Engineer: A phenylalanine on a target helix is the landmark of this site, on a PqqD family protein from unclassified Theionarchaea.

The target is: MNVSDTDVFKALTELIVMSEEEDGIYLYNFNTGREYTTNNTGKEILELCGDKTVREIAEIMAERHEGDFDFVLQDVKNFFEMVLEAGFVEKGDTE

The starting nanobody is: DVQLVESGGGLVQAGGSLRLSCAASGFFLSDYNMYWGRQAPGKGREWVSGIYSNTGSTAYASSVKGRFTISRDNAKNTLYLQMNNLKPEDTALYYCVKADGLPALGPDEDDAFEYWGQGTQVTVSS

How do they meet, numbering each chain sequentially?

Analyst: Every structure and outcome here is a computed prediction, with no laboratory measurement behind it. Binder Tyr35, Trp47 and Ala59 surround that residue, target Phe71. Binder Tyr35 and Tyr52 hydrogen-bond to target Asp75, while CDR3 reaches target Thr38, Thr41 and Val72.

Engineer: What comes of mutating binder Tyr35 to Trp, Tyr52 to Trp, Ser57 to Asp and Phe113 to Ile?

Analyst: A large predicted loss, with no reliable placement of the binder. Replacing the CDR1 and CDR2 tyrosines with bulkier rings lacking hydroxyls may disrupt their bonds to target Asp75, though no mutation is isolated.

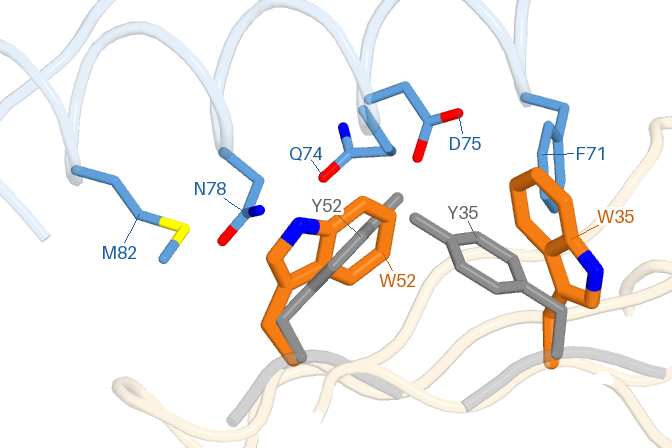
Tyr52 to Trp and Tyr35 to Trp are overlaid on the earlier pose near target Phe71 and Asp75, with old side chains gray, new ones orange and target residues blue. Throughout, dashed lines are the polar contacts of just the one model drawn; the text follows the consensus of the predictions, so the two can differ.

Engineer: And Leu102 to Ile with Leu105 to Ile, in CDR3?

Analyst: Computed binding goes up, and both carry forward. Residue 102 adds target Asn39 to its Thr38 contact, residue 105 adds target Met61 and His65, and binder Pro103 gains target Gly42 and Ile45. The differently branched side chains may seat the loop more snugly.

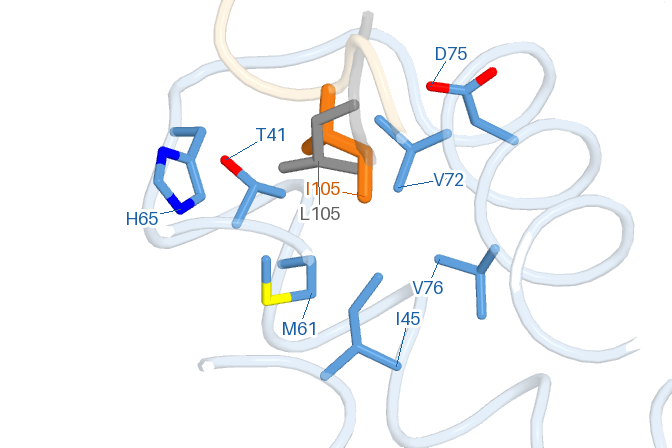
Leu105 to Ile is shown among target Thr41, Met61, His65 and Val72.

Engineer: On that background, what about Ala59 to Leu, Gly101 to Asn, Ala112 to Ser and Phe113 to Val?

Analyst: The design ranks far lower. Positions 59 and 101 keep their contacts, but 112 leaves target Asp23, binder Asn33 loses its bond to target Asn78, and binder Tyr52 loses packing against target Gln74 and Asp75. Added bulk may shift the binder.

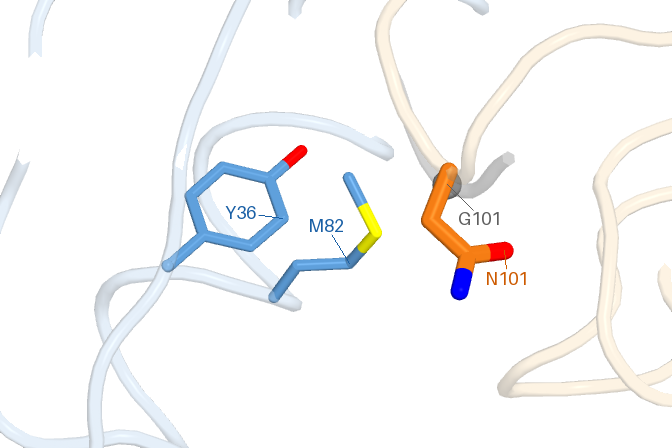
Gly101 to Asn appears beside target Tyr36 and Met82.

Engineer: How do Gly50 to Ile and Ile102 to Tyr fare?

Analyst: They are predicted to be strongly deleterious. Ile50 in CDR2 meets target Phe71, and Tyr102 reaches target Asn78, Phe79 and Met82. However, binder Tyr35 loses target Phe71 and Asp75, so the new contacts may displace more valuable ones.

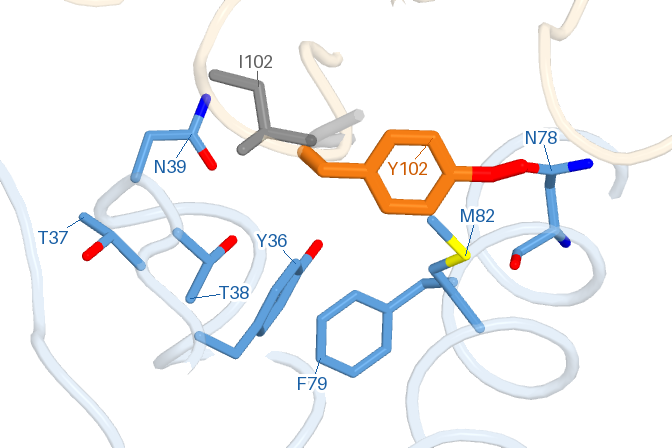
Ile102 to Tyr is drawn with target Thr38, Asn78, Phe79 and Met82.

Engineer: What about Asn54 to Gln, Thr55 to Gly, Pro103 to Val and Ala112 to Lys?

Analyst: Computed binding goes down sharply, leaving the pose uncertain. Binder Asn54 normally bonds to target Asn78, and Pro103 nestles against target Thr41, Gly42, Ile45 and Phe79. Losing proline's rigidity is one possible cause among several.

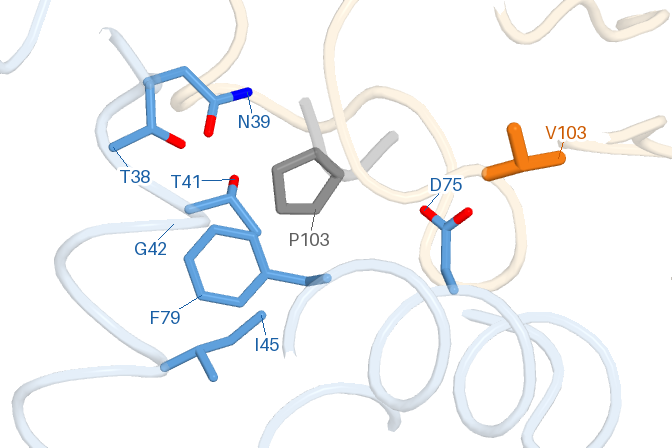
Pro103 to Val is overlaid on the earlier pose near target Thr41, Gly42 and Ile45.

Engineer: And Asp108 to Arg alone, in CDR3?

Analyst: It ranks lower. Arginine bonds to target His65, where aspartate has no steady partner, and binder Ile102 finds new hydrophobic contacts. Yet binder Gly101 and Pro103 lose backbone bonds to target Tyr36 and Asn39, suggesting a costly loop rearrangement.

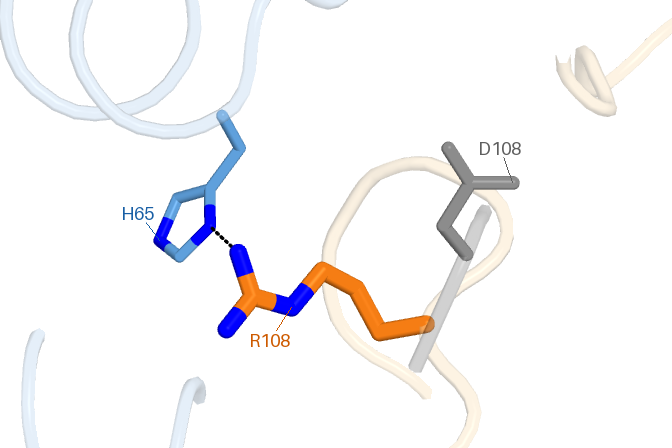
Asp108 to Arg is shown with target His65.

Engineer: What does Gly50 to Asp do?

Analyst: It is predicted to be highly damaging. Glycine only grazes target Phe71; aspartate presses against it and brings negative charge near target Asp75. Binder Tyr35 loses both partners, as in the Ile50 design, so crowding probably matters alongside repulsion.

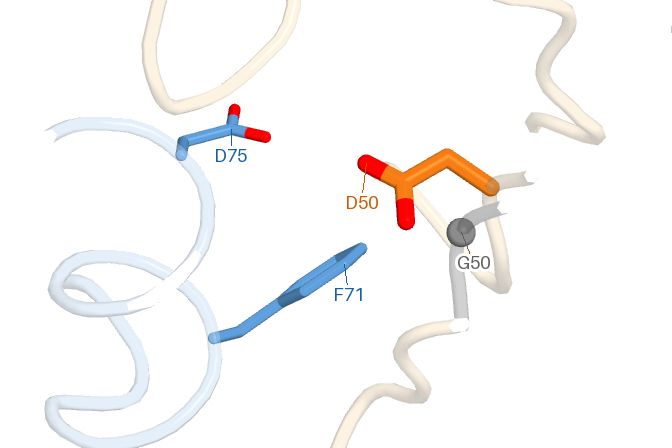
Gly50 to Asp appears beside target Phe71 and Asp75.

Engineer: How about Asn33 to Lys with Phe113 to Tyr?

Analyst: A predicted loss. In CDR1, a hydrogen bond to target Asn78 gives way to a glancing lysine contact. Tyr113 gains target Asn39, but binder Ile105 loses target Asp75. The missing bond may contribute.

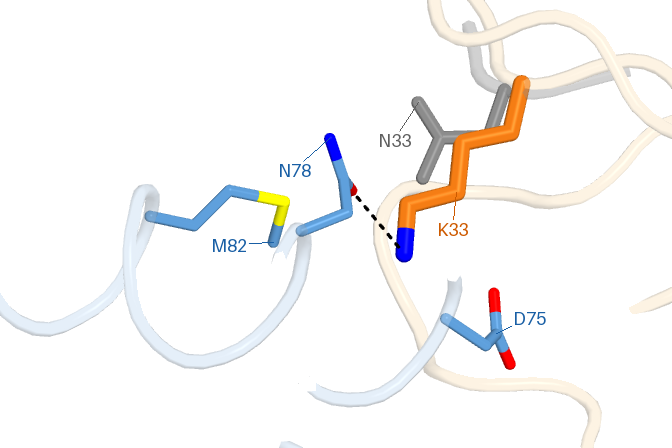
Asn33 to Lys is drawn near target Asp75 and Asn78.

Engineer: And Asn33 to Gly by itself?

Analyst: That ranks far lower, with no dependable pose. Glycine removes the amide that bonds to target Asn78 and loosens the backbone, and either effect could matter.

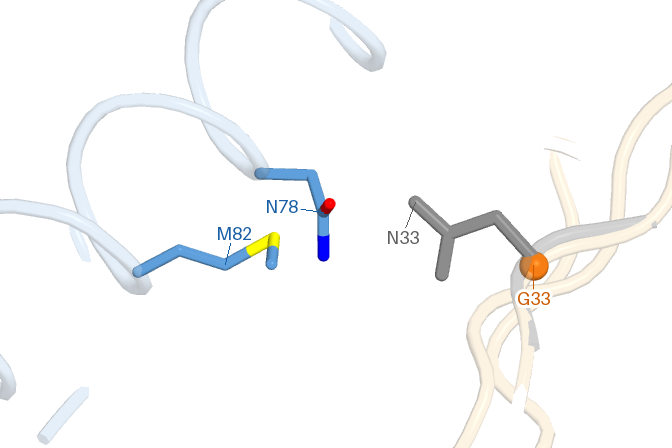
Asn33 to Gly is overlaid on the earlier pose near target Asn78 and Met82.

Engineer: What happens with Ala112 to Asp, in CDR3?

Analyst: It is predicted to be neutral and is not kept. Alanine rests against target Asp23, and aspartate puts a like charge there. Perhaps solvent screens the repulsion.

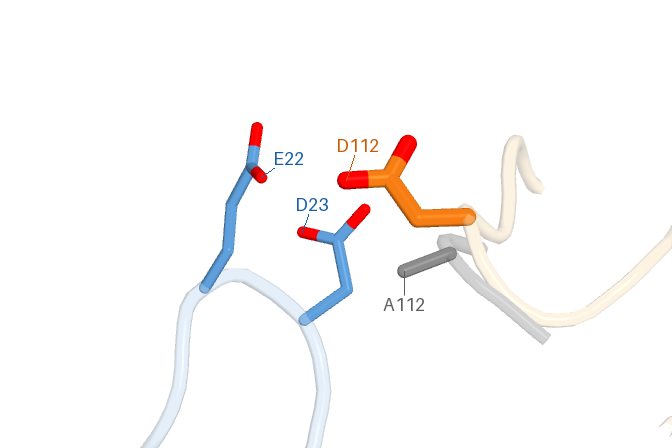
Ala112 to Asp appears with target Glu22 and Asp23.

Engineer: And Ala59 to Lys with Phe113 to Ser?

Analyst: A large predicted loss, without a trustworthy pose. Ala59 in CDR2 fits against target Phe71 and Gln74, where a long, charged chain may lack room. Phe113 has no steady target contact, but its mutation could also contribute.

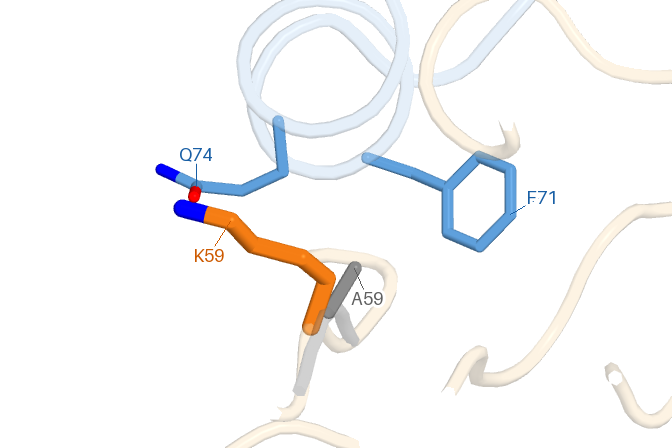
Ala59 to Lys is overlaid on the earlier pose beside target Phe71 and Gln74.

Engineer: What about Ile105 to Asp?

Analyst: Computed binding goes down steeply, and no clear pose emerges. Isoleucine covers target Thr41, Met61, His65, Val72 and Asp75. Aspartate would probably bury a charge on this partly hydrophobic patch, beside another acid.

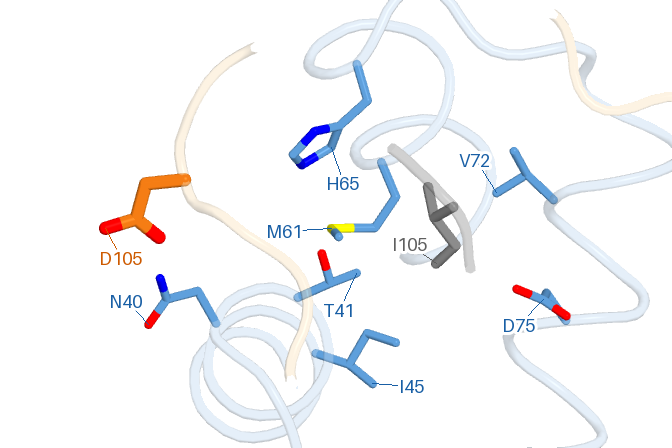
Ile105 to Asp is overlaid on the earlier pose among target Met61, Val72 and Asp75.

Engineer: How do Ser30 to Arg, Ser57 to Thr, Ala104 to Gly and Glu114 to Tyr fare?

Analyst: They are predicted to be beneficial, giving the best design so far. Arg30 has no steady partner, while Thr57, Gly104 and Tyr114 only brush target Met1, Asp75 and Asn39, respectively. Binder Thr55 and Phe113 gain packing against target Glu81 and Asn39, but binder positions 104 and 109 lose bonds to target Asp75 and His65. These contacts don't clearly explain the gain.

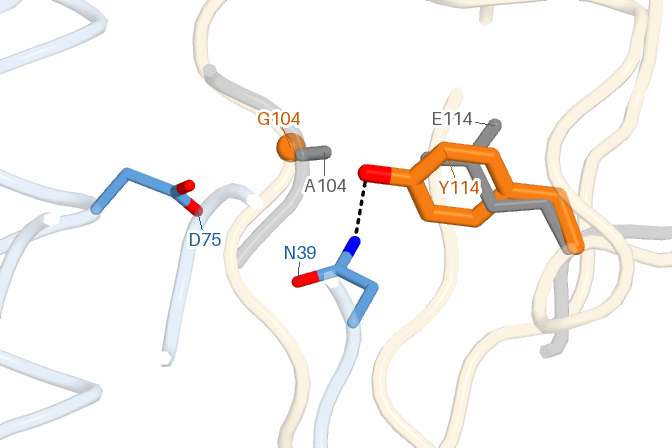
Ala104 to Gly and Glu114 to Tyr are shown with target Asn39 and Asp75.

Engineer: From there, what about Asp100 to Asn, Pro103 to Phe, Ile105 to Asn and Asp111 to Glu?

Analyst: The design ranks far lower and cannot be placed reliably. Ile105's hydrophobic patch would receive a polar amide, a plausible cost. Losing proline or disturbing binder Asp111's bond to target Asn39 could matter too.

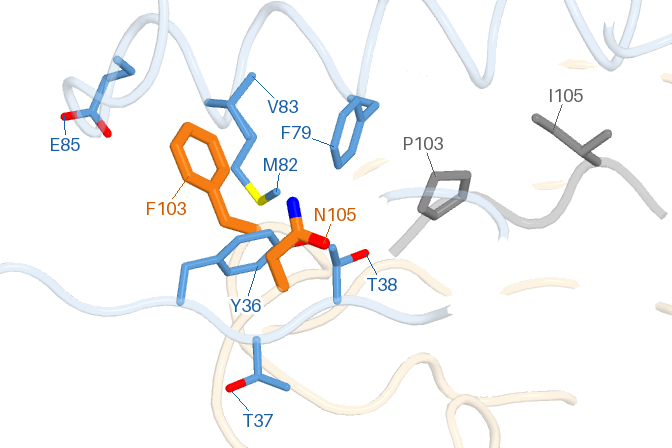
Ile105 to Asn and Pro103 to Phe are overlaid on the earlier pose, with target Tyr36, Phe79 and Met82.

Engineer: And Tyr52 to Thr with Ile105 to Asn?

Analyst: The pair is predicted to be severely damaging, with the pose unresolved. Threonine is probably too short to reproduce tyrosine's bonds to target Asp75, and asparagine seems ill suited to target Met61 and Val72. Their effects can't be separated.

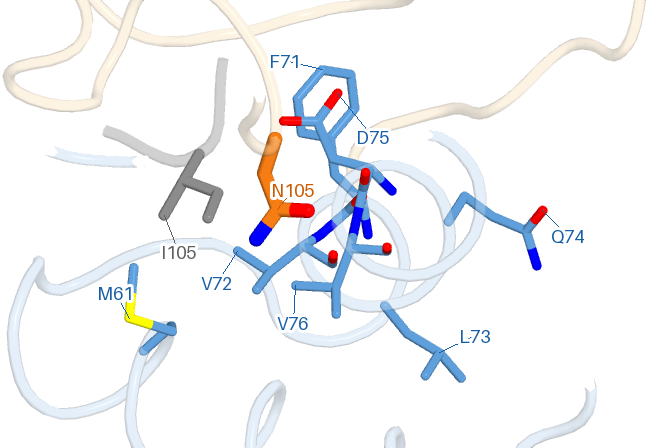
Ile105 to Asn is overlaid on the earlier pose near target Met61, Val72 and Asp75.

Engineer: What does Phe113 to Thr do alone?

Analyst: It brings a predicted gain and is kept. The CDR3 phenylalanine lies against target Thr37, Thr38 and Asn39, whereas threonine just skims the latter two. A smaller residue may let the loop settle, though the contacts don't establish that.

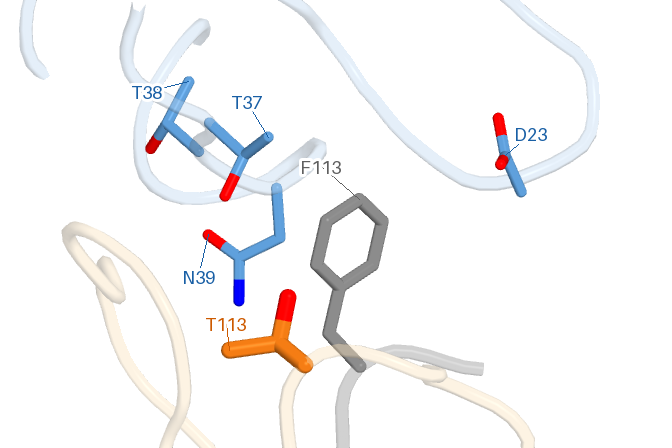
Phe113 to Thr appears beside target Thr37, Thr38 and Asn39.

Engineer: And Tyr52 to Thr, Thr55 to Asn, Pro103 to Gly and Thr113 to Asn?

Analyst: A large predicted loss, with no credible pose. Beforehand, Tyr52 bonds to target Asp75, Thr55 meets target Glu81, and the other two touch only lightly. Losing the tyrosine and loosening CDR3 are plausible causes, neither isolated.

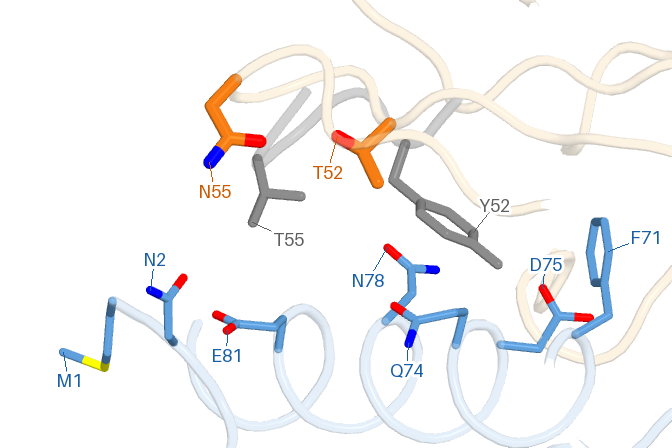
Tyr52 to Thr and Thr55 to Asn are overlaid on the earlier pose near target Asp75, Asn78 and Glu81.

Engineer: Which design is best overall?

Analyst: The one carrying Ser30 to Arg, Ser57 to Thr, Leu102 to Ile, Ala104 to Gly, Leu105 to Ile, Phe113 to Thr and Glu114 to Tyr. It ranks far higher than the start, with a confidently predicted interface.

Its sequence is: DVQLVESGGGLVQAGGSLRLSCAASGFFLRDYNMYWGRQAPGKGREWVSGIYSNTGTTAYASSVKGRFTISRDNAKNTLYLQMNNLKPEDTALYYCVKADGIPGIGPDEDDATYYWGQGTQVTVSS

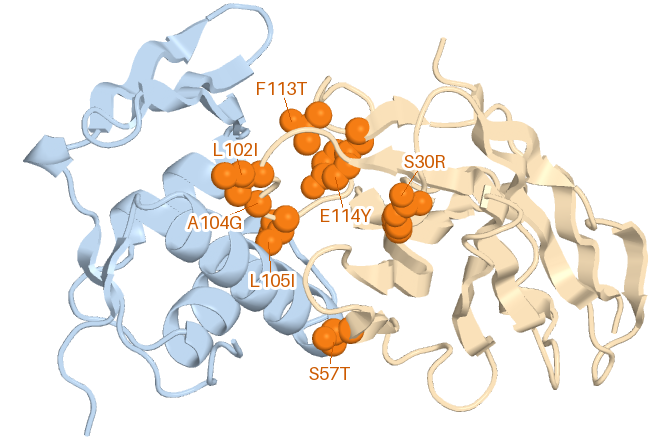
The final complex shows the target in pale blue and the binder in pale orange, with side chains that differ from the start as orange spheres.

Engineer: So what does this target want from a binder?

Analyst: The predictions favor enclosing target Phe71 with aromatic binder Tyr35 and Trp47 and small Gly50 and Ala59. They favor keeping binder Tyr52 to bond with target Asp75, and Asn33 in CDR1. Framework Ser62 and Lys65 supply a hydrogen-bonding partner for target Asp68 and a countercharge for target Asp70.

In CDR3, they favor branched hydrophobic residues: Ile102 against target Tyr36, Phe79, Met82 and Val83, its backbone pairing with target Thr37, and Ile105 against target Thr41, Met61, His65 and Val72. Binder Gly104 and Asp111 bond to target Asn39, and threonine is preferred to phenylalanine at binder position 113.

They disfavor aspartate at binder positions 50 and 105, glycine at 33, and new contacts that come at the expense of Tyr35's packing or CDR3's backbone bonds.